User: The target is an anti-sigma factor antagonist from Lachnospiraceae.

Target sequence: MEYQIQENCLTVFMPKEVDHYSSEKIKQDADKLIQKKHIKHMIFDFKNTDFMDSSGIGVIMGRYRLLSIIGGEIWAVHVSERLKKTLLMSGVGKYIHVCEEEEVR

Starting nanobody, numbered sequentially: EVQLVESGGGLVQPGGSLRLSCAASGFTLSSHQMSWVRQAPGKGLEWIGRILPGNYLGYNPSLKSLVTISRDNSKNTLYLQMNSLRAEDTATYYCARDSSDPGRPFGIWGQGTTVTVSS

In silico complex, binder last:
Amino acid sequence: MEYQIQENCLTVFMPKEVDHYSSEKIKQDADKLIQKKHIKHMIFDFKNTDFMDSSGIGVIMGRYRLLSIIGGEIWAVHVSERLKKTLLMSGVGKYIHVCEEEEVR
Amino acid sequence: EVQLVESGGGLVQPGGSLRLSCAASGFTLSSHQMSWVRQAPGKGLEWIGRILPGNYLGYNPSLKSLVTISRDNSKNTLYLQMNSLRAEDTATYYCARDSSDPGRPFGIWGQGTTVTVSS
Repeated sequence: MEYQIQENCLTVFMPKEVDHYSSEKIKQDADKLIQKKHIKHMIFDFKNTDFMDSSGIGVIMGRYRLLSIIGGEIWAVHVSERLKKTLLMSGVGKYIHVCEEEEVR
Repeated sequence: EVQLVESGGGLVQPGGSLRLSCAASGFTLSSHQMSWVRQAPGKGLEWIGRILPGNYLGYNPSLKSLVTISRDNSKNTLYLQMNSLRAEDTATYYCARDSSDPGRPFGIWGQGTTVTVSS
């Protein structure tokens, strides 16, 4: 899994398929980095992601629960139209920022 | 404590360019979602674009070709570069730190800087 840290923000470059196996590894890696590097904010980058199941939703929500205690925020970026439907239908849009590269407001 | 101050507005001719600045104090700009928003006289708010931690950019599609958002972390300052300005770009321009609640309007605002595009 690929990660990037800038100041107190951890970016997770999500894999092509976010399934039970990859989700568990992301959870473990992210939790270690959050503690060691004093992470407050997270970005989940879906640029290369084709599929995500409910275990991926669990990873996102688990990190929300952890970081929201300290006022942290989470963004999902480069979200395809298909993944946007998955994220919004799961209800995570109430808790995390679901972003597209171009938005209309 | 927390403050955003826009500057760089003024009178510019059609076709001209202008760079606006937003100086932040009381918080680290690069750790937050920051947006540029404008309001033309008598109109509602129009979102221009945003920058996230990690330099992820997003723009209003109708303005994407005309604007560029950037950030200088060493100066804790956000920028909006505007090109090929038209009379319809006359507005007060604000930078904002987005609300921590998804889907909600902006939380912290600057006082704005006025751009007038006129001959």

All structures and binding effects here are predicted rather than measured.

What does Gly54→Ser + Tyr56→Arg do in the binder's CDR2?

Advisor: Gly54's backbone hydrogen-bonds to target Gln6, while Tyr56 lies against target Thr11, Ile43, Val77 and His78 and hydrogen-bonds to Asp45. Predicted affinity decreases sharply. No reliable binding pose emerges, and either mutation could be responsible.

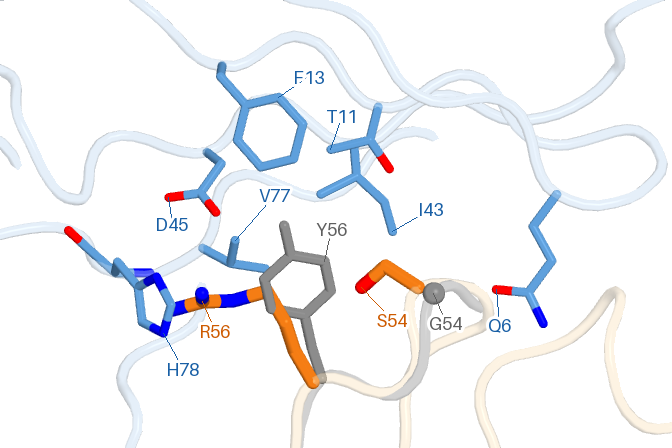
Gly54→Ser + Tyr56→Arg overlaid on the earlier pose, with old side chains gray, new ones orange and target residues, including Gln6, Ile43 and Asp45, blue. Each close-up shows one of several predicted models, with close polar atoms joined by dashes; the text follows the consensus of the predictions, so the two can differ.

User: What about Pro53→Phe + Tyr59→Asp, also in CDR2?

Advisor: Pro53 rests on target Cys9 and Trp75, and Tyr59 pairs backbone to backbone with target Glu101 and Glu103. This variant comes out far behind in the prediction. Its placement is uncertain; phenylalanine may be too bulky, or aspartate may repel the glutamates.

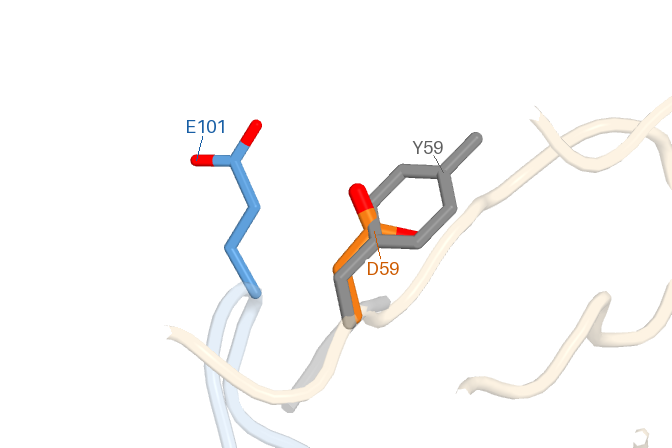
Tyr59→Asp overlaid on the earlier pose, beside target Glu101.

User: And Gln33→Glu in CDR1?

Advisor: Gln33 lies against target Trp75 and hydrogen-bonds to it. The mutation is predicted to be very harmful. No dependable pose remains, perhaps because burying a charge against the tryptophan is costly.

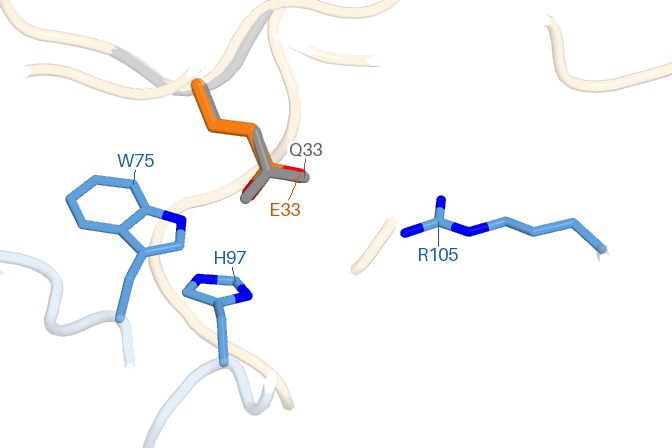
Gln33→Glu overlaid on the earlier pose, near target Trp75 and His97.

User: How does Arg50→Lys + Tyr59→Trp fare?

Advisor: In CDR2, Arg50 hydrogen-bonds to target Glu100's backbone and forms a salt bridge with Glu103, beside Tyr59's backbone pairing. The pair is expected to hurt. The pose becomes uncertain; lysine may not reproduce arginine's bonds, or tryptophan may fit poorly.

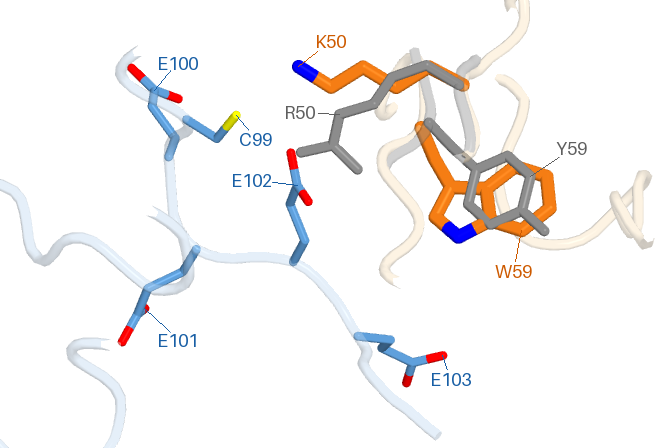
Arg50→Lys + Tyr59→Trp beside target Cys99 through Glu103.

User: What happens with Thr28→Arg + Ser31→Asp in CDR1?

Advisor: Thr28 grazes target Glu7, and Ser31 hydrogen-bonds to target Glu7, Asn8 and His41. Predicted affinity increases, making this the current lead. The pose shifts, and Asp31 forms a salt bridge with target Lys40 and a hydrogen bond with His41, while Arg28 finds no stable partner. Charge pairing may explain the gain, though neither mutation is isolated.

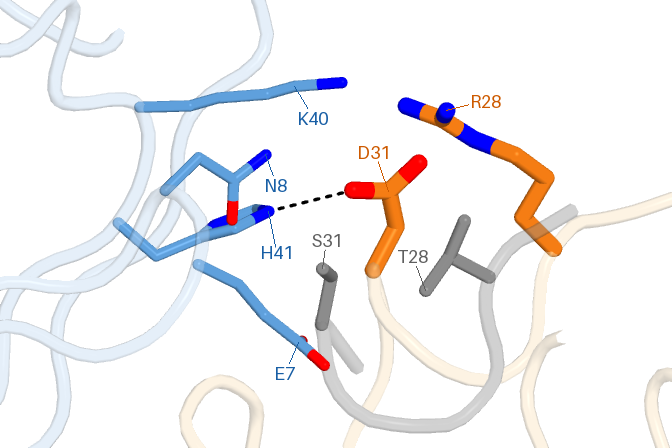
Thr28→Arg + Ser31→Asp near target Glu7, Asn8, Lys40 and His41.

User: From there, what about Tyr56→Asp + Ser100→His?

Advisor: Tyr56 covers the patch around target Asp45, while Ser100 in CDR3 brushes target Glu73 and His97. By the model, this variant is much less likely to bind. It has no clear pose, possibly because Asp56 repels target Asp45, though the new histidine may contribute.

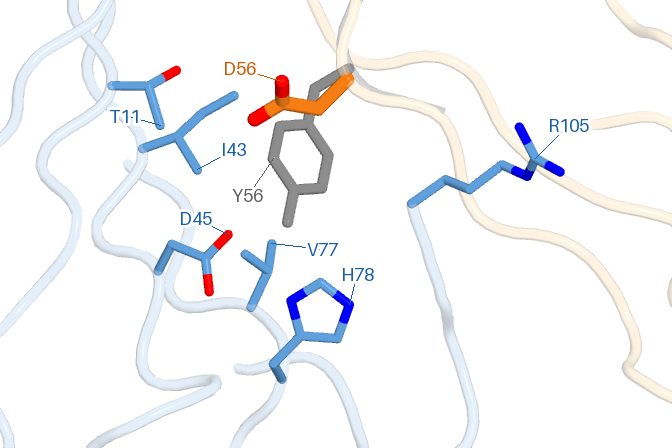
Tyr56→Asp overlaid on the earlier pose, near target Ile43, Asp45 and His78.

User: And Arg50→Leu alone?

Advisor: In the current lead, Arg50 leans on target Cys99. Predicted affinity decreases steeply. The binder cannot be placed reliably, which suggests that leucine poorly replaces a long, positive side chain near the target's acidic tail.

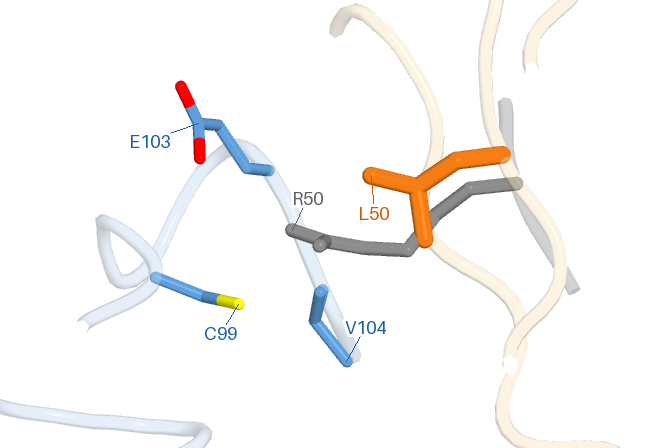
Arg50→Leu near target Cys99, Glu103 and Val104.

User: What does Asp31→Gln + Asn55→Ser do?

Advisor: Asp31 engages target Lys40 and His41, and Asn55 in CDR2 touches target Gln6. The pair is predicted to be harmless but no improvement, so the current lead stays. Gln31 hydrogen-bonds to target Asn8 and His41, and Ser55 to target Gln6, perhaps offsetting the lost charge pairing.

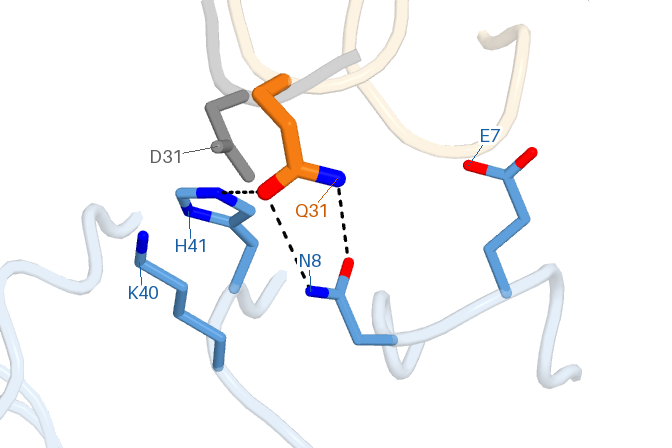
Asp31→Gln near target Asn8, Lys40 and His41.

User: How about Tyr56→Gln?

Advisor: Tyr56 spans target Thr11, Ile43 and Val77 and hydrogen-bonds to Asp45 and His78. Glutamine comes out ahead in the prediction and joins the current lead. It touches only target Val77, but binder Asp31 gains hydrogen bonds to target Asn8 and His41, and binder Ser100 to target Glu73. A slimmer side chain may let the other loops settle better.

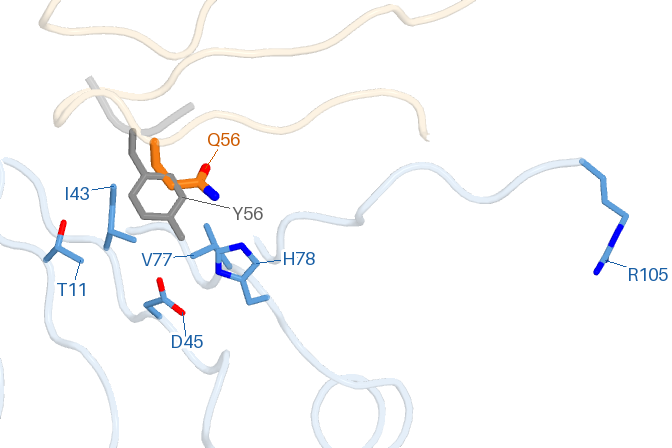
Tyr56→Gln near target Ile43, Asp45, Val77 and His78.

User: What about Ser30→Lys in CDR1?

Advisor: Ser30 hydrogen-bonds to target Glu7 in the current lead. The mutation is expected to hurt badly. Lysine only skims that glutamate despite its opposite charge, and binder Ser100 loses a backbone hydrogen bond to target His97. A short polar group may fit better here.

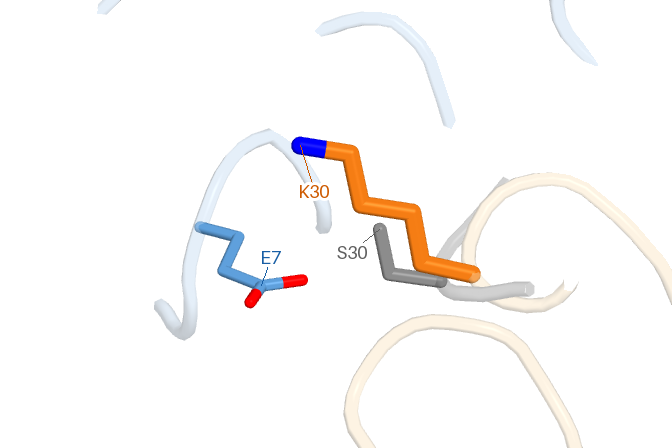
Ser30→Lys beside target Glu7.

User: And Pro102→Ala in CDR3?

Advisor: Pro102 nestles against target Lys94, Tyr95, Ile96 and His97. Predicted affinity decreases. Alanine keeps only Tyr95 and Ile96 of that loop, so proline's ring probably supplies useful surface and rigidity.

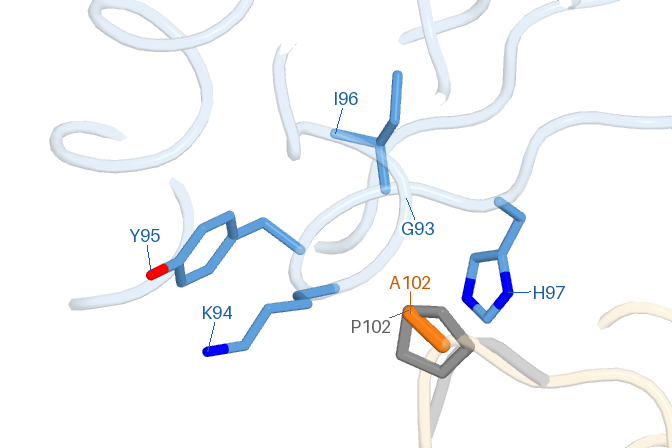
Pro102→Ala against target Gly93 through His97.

User: How does Leu52→Tyr fare in CDR2?

Advisor: Leu52 sits on target Ile43 and Trp75, a hydrophobic patch on the strands. Tyrosine comes out far behind in the prediction. No convincing pose remains, perhaps because the ring and its hydroxyl need more room than the patch offers.

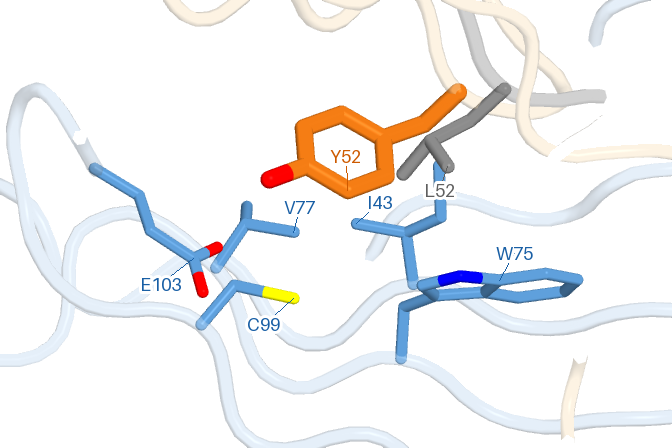
Leu52→Tyr near target Ile43, Trp75 and Val77.

User: What happens with Gln33→Asp + Gly54→Ser?

Advisor: Gln33 bonds to target Trp75, while Gly54 now just brushes target Gln6 and Cys9. Together the mutations are predicted to be very harmful. The pose is unresolved, as with Glu33, hinting that acids suit this position poorly, although the serine could share the blame.

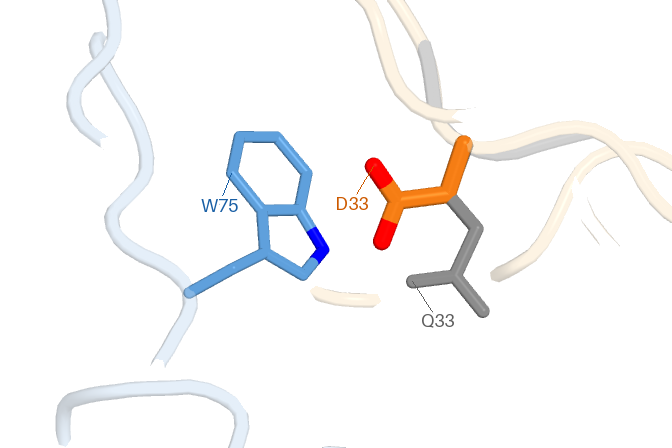
Gln33→Asp overlaid on the earlier pose, beside target Trp75.

User: And a trial of Gln56→Asn + Ser100→Thr?

Advisor: Gln56 touches target Val77, and Ser100 hydrogen-bonds to target Glu73 and His97. The variant is less likely to bind, by the model. Asn56 meets target Ile43 instead, Thr100 loses serine's bonds, and binder Asp31 also loses hydrogen bonds. Those losses may explain the result, without singling out either mutation.

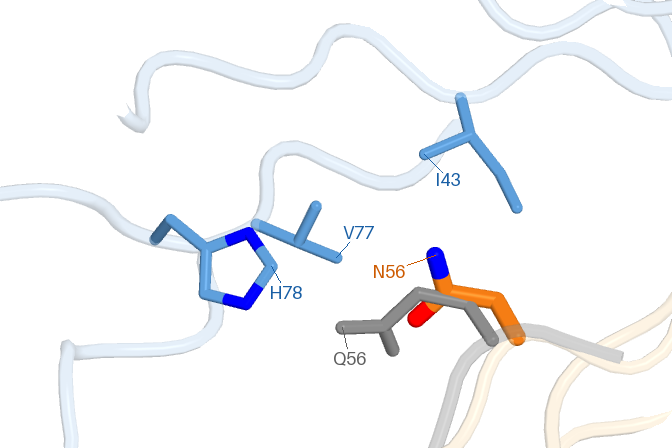
Gln56→Asn near target Ile43, Val77 and His78.

User: What does Gly54→Ala do?

Advisor: Gly54 makes only glancing contact with target Gln6 and Cys9. Alanine is predicted to be harmful. It presses against both and new salt bridges appear elsewhere, so the contacts do not explain the outcome. The turn may need glycine's backbone freedom.

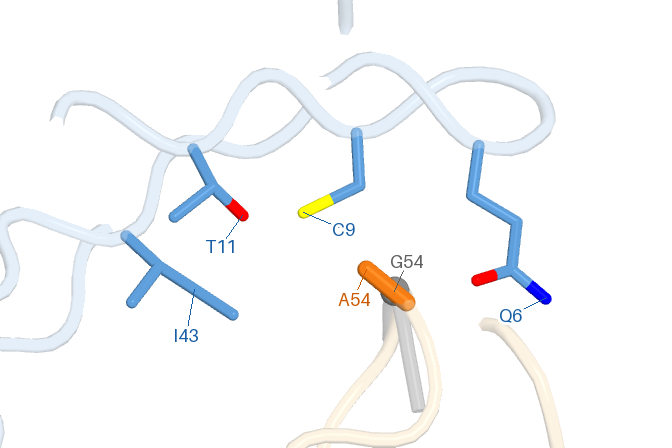
Gly54→Ala near target Gln6 and Cys9.

User: How about Asp98→Arg in CDR3?

Advisor: Asp98 has no lasting contact with the target. The mutation is expected to help and is carried into the current lead. Arg98 only grazes target His97, while binder Trp47 gains contact with target Glu103, and binder Gln56 with target Ile43. The charge reversal may suit the acidic surface, though no direct salt bridge supports that.

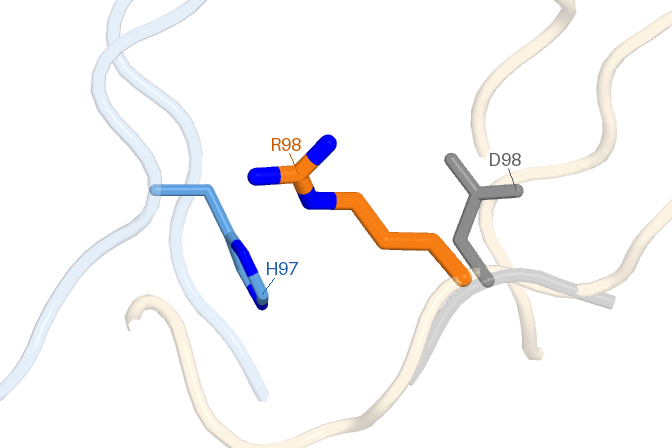
Asp98→Arg beside target His97.

User: What about Pro53→Ser + Pro102→Tyr?

Advisor: Pro53 contacts target Cys9, His41 and Trp75, and Pro102 the target loop from Lys94 to His97. Predicted affinity decreases greatly. No trustworthy pose emerges; losing either ring could disturb both packing and loop shape.

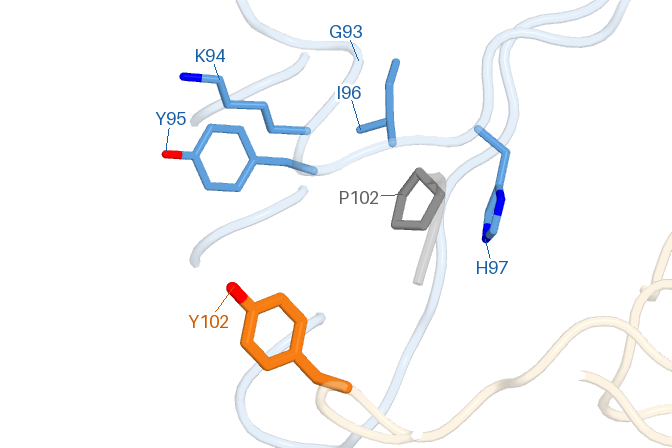
Pro102→Tyr overlaid on the earlier pose, against target Gly93 through His97.

User: And Leu52→Val?

Advisor: Leu52 still rests on target Ile43 and Trp75. Valine comes out behind in the prediction. It touches the same partners but, being shorter, may fill the space less well.

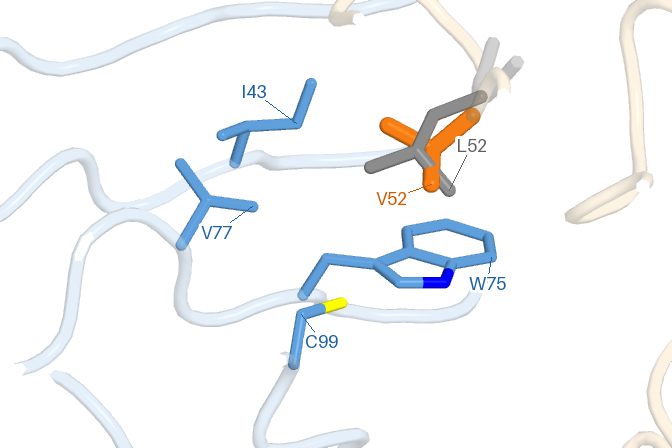
Leu52→Val near target Ile43 and Trp75.

User: What about Leu52→Phe?

Advisor: Leucine's partners are again target Ile43 and Trp75. By the model, this variant is far less likely to bind. As with tyrosine, the pose is uncertain, which points to aromatic bulk rather than the hydroxyl as the likely problem.

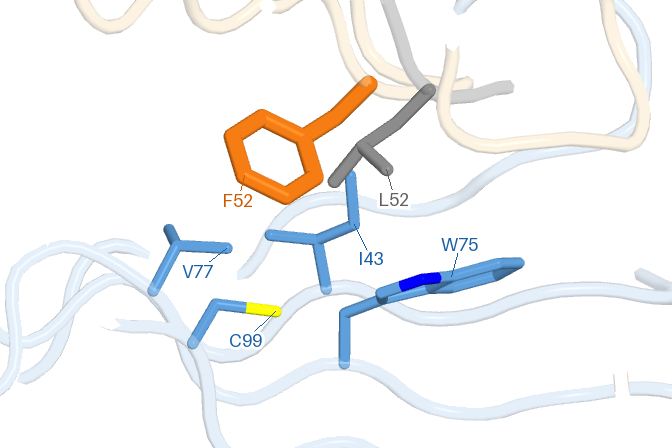
Leu52→Phe near target Ile43, Trp75 and Val77.

User: Which design is best overall?

Advisor: The one carrying Thr28→Arg + Ser31→Asp + Tyr56→Gln + Asp98→Arg comes out far ahead of the start in the prediction, with a confidently modelled interface.

Its sequence: EVQLVESGGGLVQPGGSLRLSCAASGFRLSDHQMSWVRQAPGKGLEWIGRILPGNQLGYNPSLKSLVTISRDNSKNTLYLQMNSLRAEDTATYYCARRSSDPGRPFGIWGQGTTVTVSS

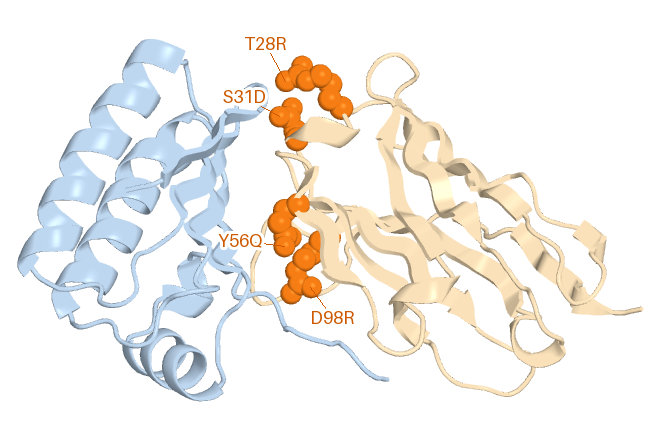
The final complex, with the target pale blue, the binder pale orange and mutated side chains as orange spheres.

User: What does this target want from a binder?

Advisor: The predictions favor a close fit around target Trp75 and Ile43, supplied by the binder's neutral Gln33, medium-sized aliphatic Leu52 and probably Pro53, with glycine at 54. They also favor binder Pro102 against the target loop around Tyr95, and binder Arg50 near the acidic tail.

Around that core, they prefer glutamine to tyrosine at binder position 56 and arginine to aspartate at 98. Serine suits 30 and possibly 100, and position 31 appears to want a polar side chain that hydrogen-bonds to target His41.

They argue against acids at 33, aromatics or valine at 52, lysine at 30, leucine at 50, and alanine at 54 or 102. Extra contacts alone are a poor guide: Ala54 touches more and lowers predicted affinity, while Gln56 touches less and raises it.